Biochemist: The target is a DUF3168 domain-containing protein from Bacillota, possibly just one domain of it.

Target sequence: MNVLDKVYEVLGDKGAKLGFMPDEPDKMTGIFEYQASPLVHSFSGSDIVQNVQVRCRGATDEIAYQAAKSAVMALDRYHDDEVSILQNSAILDIGRDSKMRQEYTVNFTIRRY

Starting minibinder, 63 residues: HSHLSPEEADRLYRAIVERLQQIVRDNPDDSDPAYVARRLIARLKEKRSDEYLIDLGRQYLPQ

Where does the binder sit?

Structural biologist: Mostly on the target's strands, where hydrophobic F32, L92 and I94 lie among polar Q53 and charged R55, D93 and E103. The binder meets this surface mainly with its second and third helices. All structures and outcomes here are predictions, with no affinity measurements behind them.

Biochemist: How does a mutant with S2P and L56V fare?

Structural biologist: It ranks higher than the start and becomes the incumbent, the design that subsequent mutants build on. Binder position 2, in a loop, has no stable target contact either way. In helix 3, the smaller V56 keeps leucine's packing against target L92, while binder Q59 gains contact with target S89. Neither substitution can be credited alone.

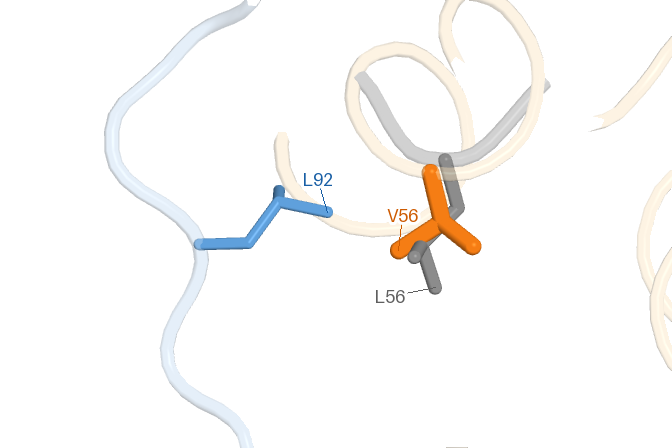
L56V beside target L92, with the old side chain gray, the new one orange and target residues blue. The close-ups each come from a single predicted structure, whose polar contacts are dashed; the text goes by what most predictions agree on, which may be fewer bonds.

Biochemist: What about D32N, in helix 2?

Structural biologist: Predicted affinity is higher, and the substitution is kept. Both side chains rest against target F32, but aspartate's salt bridge with target R55 gives way to hydrogen bonds with Q53 and R55. An amide both donates and accepts hydrogen bonds, which probably suits this polar pair. The gain comes although binder R19 loses its bond to the target's A36 backbone and binder P33 leaves target Y34.

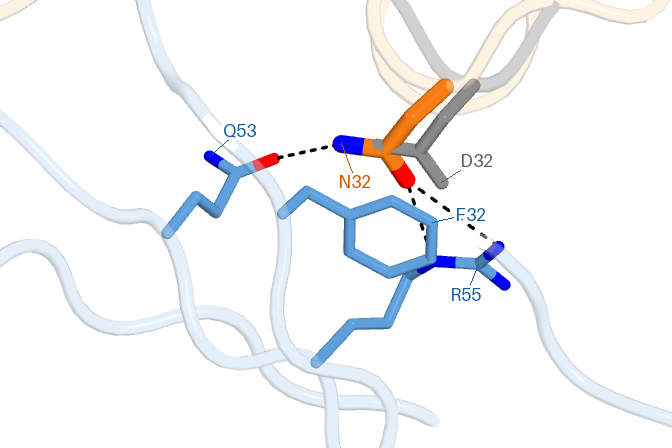
D32N with target F32, Q53 and R55.

Biochemist: And L40I together with R43E?

Structural biologist: That mutant ranks far lower, so the incumbent stays. Both original helix 2 residues lie against target I94, and R43 forms a salt bridge with target D93. The mutant cannot be placed reliably, so its contacts are unknown. Glutamate might repel D93, though isoleucine's branching could also disturb the packing.

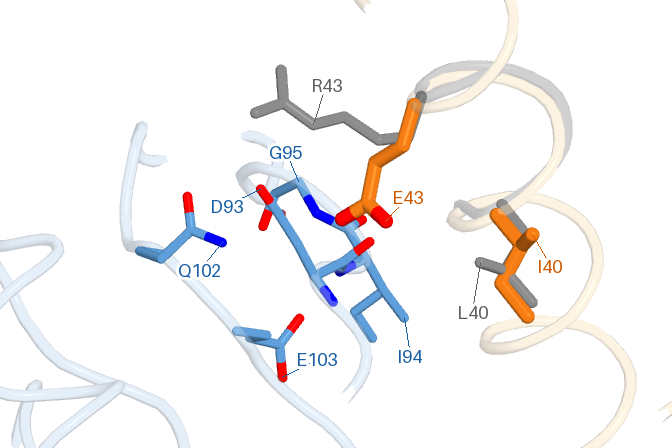
R43E and L40I overlaid on the earlier design's pose, near target D93, I94 and G95.

Biochemist: What does P62M do?

Structural biologist: Predicted affinity is essentially unchanged, and proline stays. Neither residue at this loop position holds a contact with the target. Binder R19 regains its hydrogen bond to the target's A36 backbone, without evident benefit.

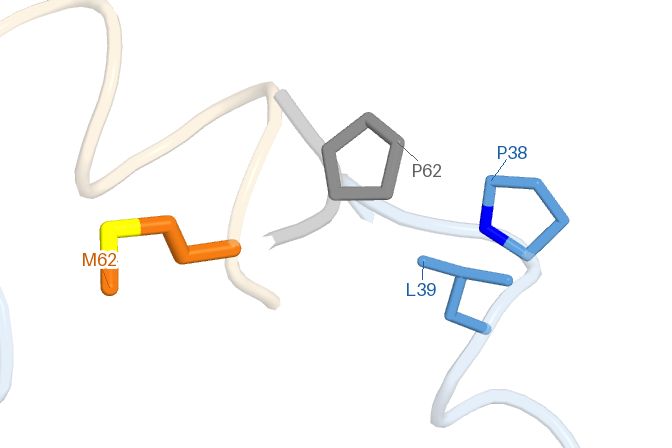
P62M with target P38 and L39.

Biochemist: Suppose K47R comes with Q59R?

Structural biologist: Predicted affinity is much lower, and both are dropped. In the incumbent, loop residue K47 pairs with target D93, and Q59 in helix 3 hydrogen-bonds to target Y34. No dependable binding arrangement emerges for the mutant. Arginine preserves the charge at 47 but adds bulk at both positions, and either change could be responsible.

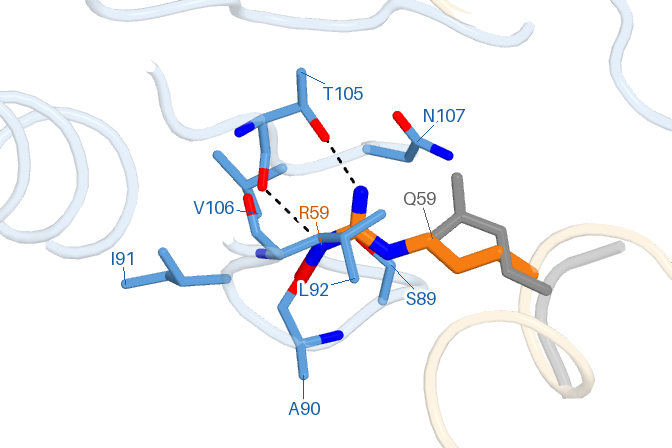
Q59R near target S89, A90, L92 and N107.

Biochemist: How about Y35T with Q59H?

Structural biologist: The pair ranks far lower and is discarded. Y35, in helix 2, lies against target R55 and E103 and hydrogen-bonds to E103, whereas the short threonine only grazes R55. Position 59 switches its hydrogen bond from target Y34 to N107. Binder R39 also loses its bonds to the target backbone at I94 and G95, and sits near the like charge of R55. Tyrosine may help organize this region, but its effect is not isolated.

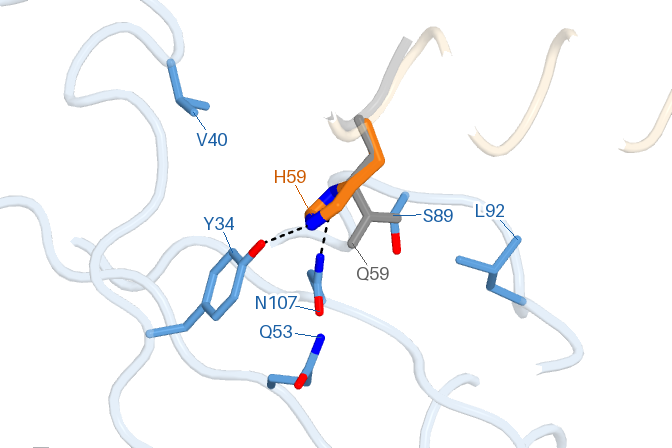
Q59H among target Y34, Q53, L92 and N107.

Biochemist: What happens with Q63W?

Structural biologist: It ranks about level with the incumbent and is not retained. Neither glutamine nor tryptophan settles against the target from the binder's C-terminal tail.

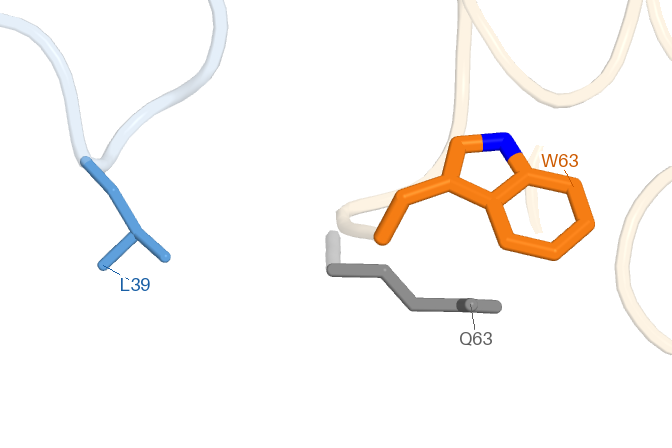
Q63W with target L39.

Biochemist: And Q63W combined with D55V?

Structural biologist: Predicted affinity hardly moves, so neither is kept. In helix 3, D55 rests on target A90, while valine only brushes A90 and L92. Binder V56 loses its packing against L92, and W63 again finds no lasting partner.

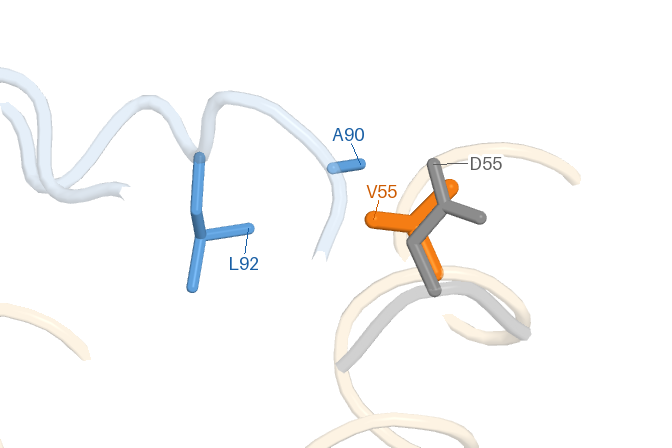
D55V beside target A90 and L92.

Biochemist: Where does R39Q with Q59D rank?

Structural biologist: Far lower, leaving the incumbent in place. From helix 2, R39 hydrogen-bonds to the target backbone at I94, G95 and R96, lies along I94, R96 and D97, and forms a salt bridge with E103. Shorter, neutral glutamine is unlikely to do all that. However, Q59D also replaces the partner of target Y34, and the mutant's placement is too uncertain to show what survives.

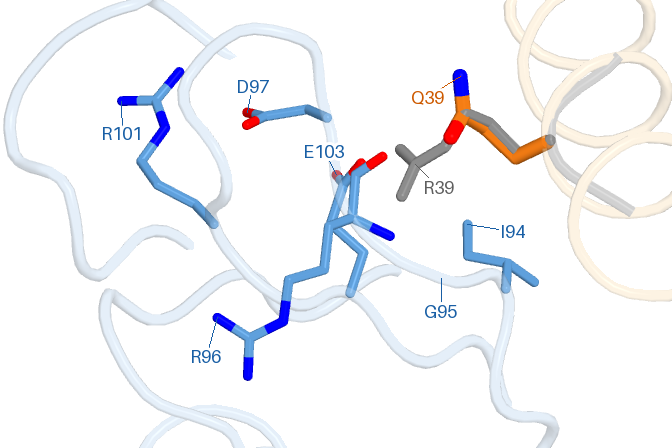
R39Q overlaid on the earlier design's pose, with target I94, G95, R96, D97 and E103.

Biochemist: What about Y60R and P62D?

Structural biologist: Predicted affinity is lower, and the pair is set aside. Y60, in helix 3, skims target Y34, Q53 and L92; arginine skims only Y34 and Q53. Position 62 still has no stable contact. These small differences do not explain the decline.

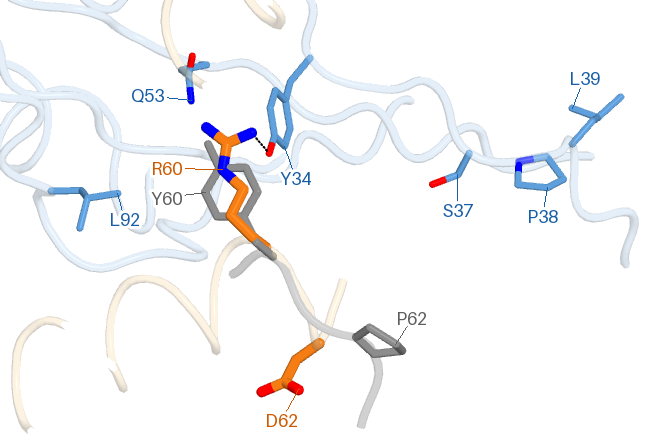
Y60R and P62D with target Y34, P38, Q53 and L92.

Biochemist: How does H3E with I54R compare?

Structural biologist: It ranks higher and becomes the incumbent. Neither loop position 3 nor position 54 in helix 3 consistently touches the target, before or after, so contacts offer no explanation. Charged residues might suit the binder's exposed surface, but that is conjecture, and the substitutions are not separated.

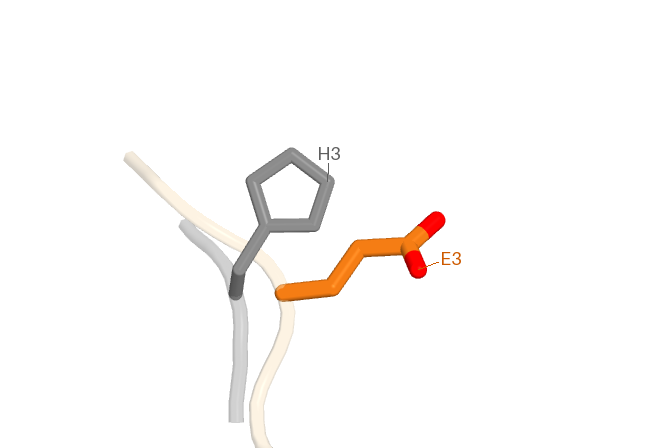
H3E, with no target residue close enough to be drawn.

Biochemist: Back at binder position 32, what does N32L do?

Structural biologist: Predicted affinity is far lower, so asparagine stays. Leucine packs against target F32 and Q53 but cannot make the amide's hydrogen bonds to Q53 and R55. Binder V36 also loses contact with target I94 and T105, and binder Y52 with target L92. Similar size apparently cannot replace polarity here.

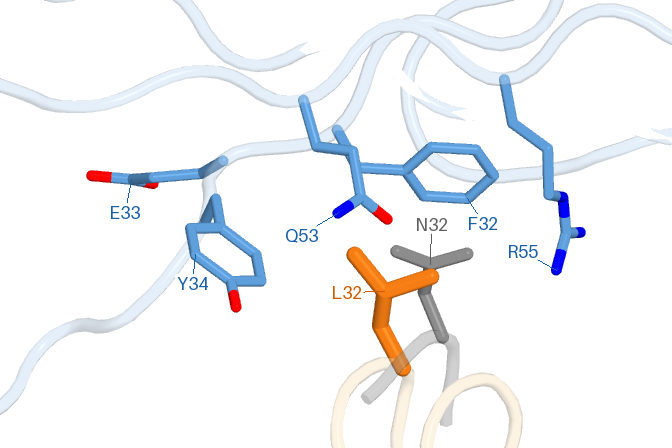
N32L among target F32, Y34, Q53 and R55.

Biochemist: And N32F paired with D55E?

Structural biologist: This mutant ranks lower and is not carried forward. Phenylalanine meets the target's aromatic F32 and Y34, but the bonds to Q53 and R55 disappear, as does binder V36's contact with target T105. E55 adds a hydrogen bond to the target's A90 backbone, binder R58 adds one to the N88 backbone, and binder Q59 reaches target S89. These gains may partly offset losing the amide.

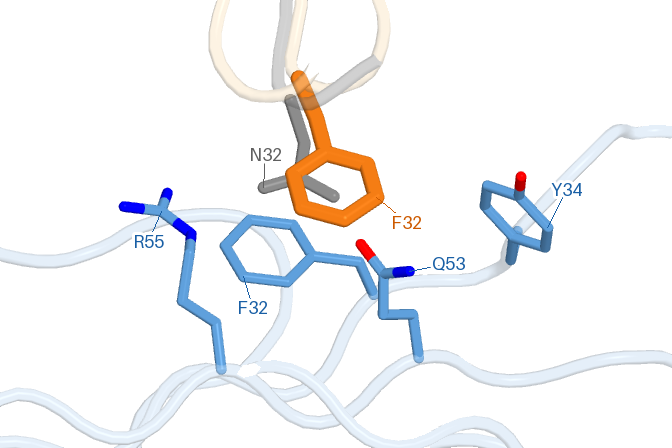
N32F with target F32, Y34, Q53 and R55.

Biochemist: What comes of R19N with L40K?

Structural biologist: A much lower predicted affinity, so the incumbent stands. In helix 1, R19 only grazes target S37, whereas asparagine hydrogen-bonds to it and contacts target L39. L40 covers target L92 and I94, but lysine keeps only I94. Binder K47 loses its salt bridge with target D93, and binder R43 its contact with target G95. A charge on this hydrophobic patch is a plausible cause, though R19N may contribute.

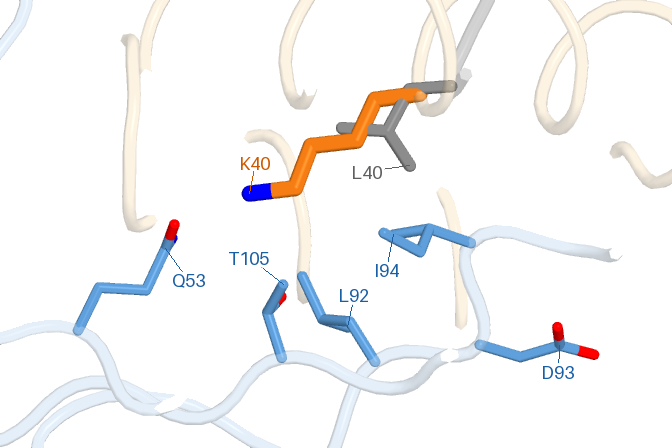
L40K near target L92, D93, I94 and T105.

Biochemist: How does N32G fare?

Structural biologist: It ranks far lower, and N32 is retained. Without a side chain, glycine makes only glancing contact with target F32, Q53 and R55. Neighboring binder residues S31, P33 and V36 gain contacts, but L40 and Y52 come away from target L92, and R43 from target G95. This suggests that asparagine helps seat the wider interface.

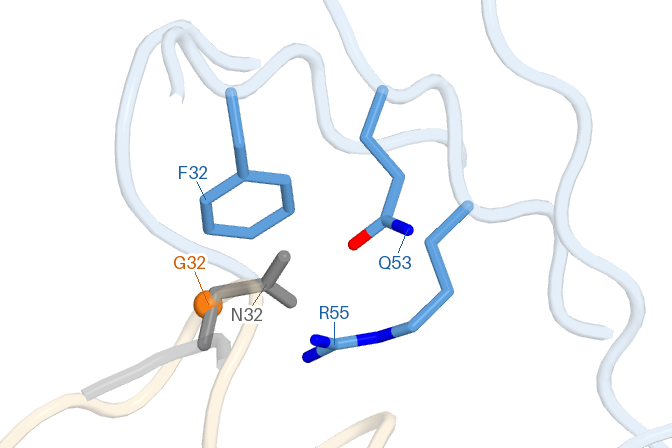
N32G beside target F32, Q53 and R55.

Biochemist: What about G57A, in helix 3?

Structural biologist: The ranking is much the same, and glycine stays. Alanine generally favors helices, but neither residue engages the target steadily. Binder D55 loses its contact with target A90 at no clear cost.

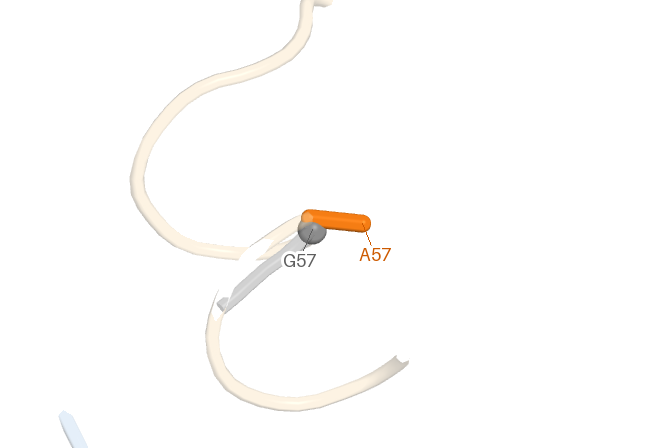
G57A, with no target residue near enough to be drawn.

Biochemist: And D55S?

Structural biologist: Predicted affinity is about the same, so D55 remains. Serine trades packing on target A90 for a light touch on L92, while binder Y52 and V56 lose their packing against L92. As with valine, the A90 contact appears dispensable.

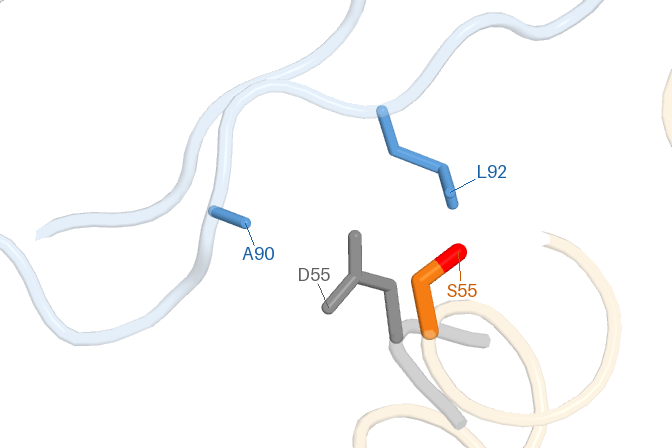
D55S with target A90 and L92.

Biochemist: Which design ranks highest overall?

Structural biologist: The one carrying S2P, H3E, D32N, I54R and L56V. Its predicted affinity is far higher than the starting design's, and its interface is modelled with confidence.

Final sequence: HPELSPEEADRLYRAIVERLQQIVRDNPDDSNPAYVARRLIARLKEKRSDEYLRDVGRQYLPQ

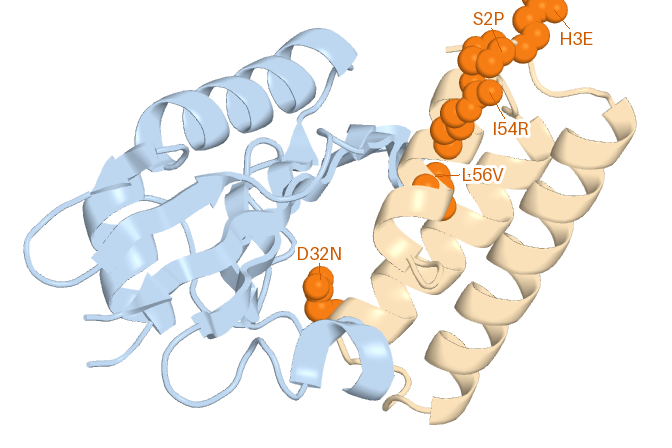
The final complex, with the target pale blue, the binder pale orange and side chains that differ from the start as orange spheres.

Biochemist: So what does this target want from a binder?

Structural biologist: The predictions favor hydrophobic packing on target L92 and I94, supplied by binder V36, L40, Y52 and V56, with specific polar partners around it. The clearest preference is asparagine at binder position 32, resting on target F32 and hydrogen-bonding to Q53 and R55. It outranks aspartate and far outranks leucine and glycine.

They also favor keeping the binder's aromatic Y35 against target R55 and E103, its long, positive R39 along the target backbone and E103, and its R43 and K47 beside target D93. Mutants that shorten 35 or 39, put a charge at 40, reverse it at 43, or place arginine at 47 and 59 rank far lower. Those changes look best avoided, although the evidence comes from paired substitutions. Binder positions 55, 57, 62 and 63 appear more tolerant, and positions away from the interface can matter even without a contact to explain why.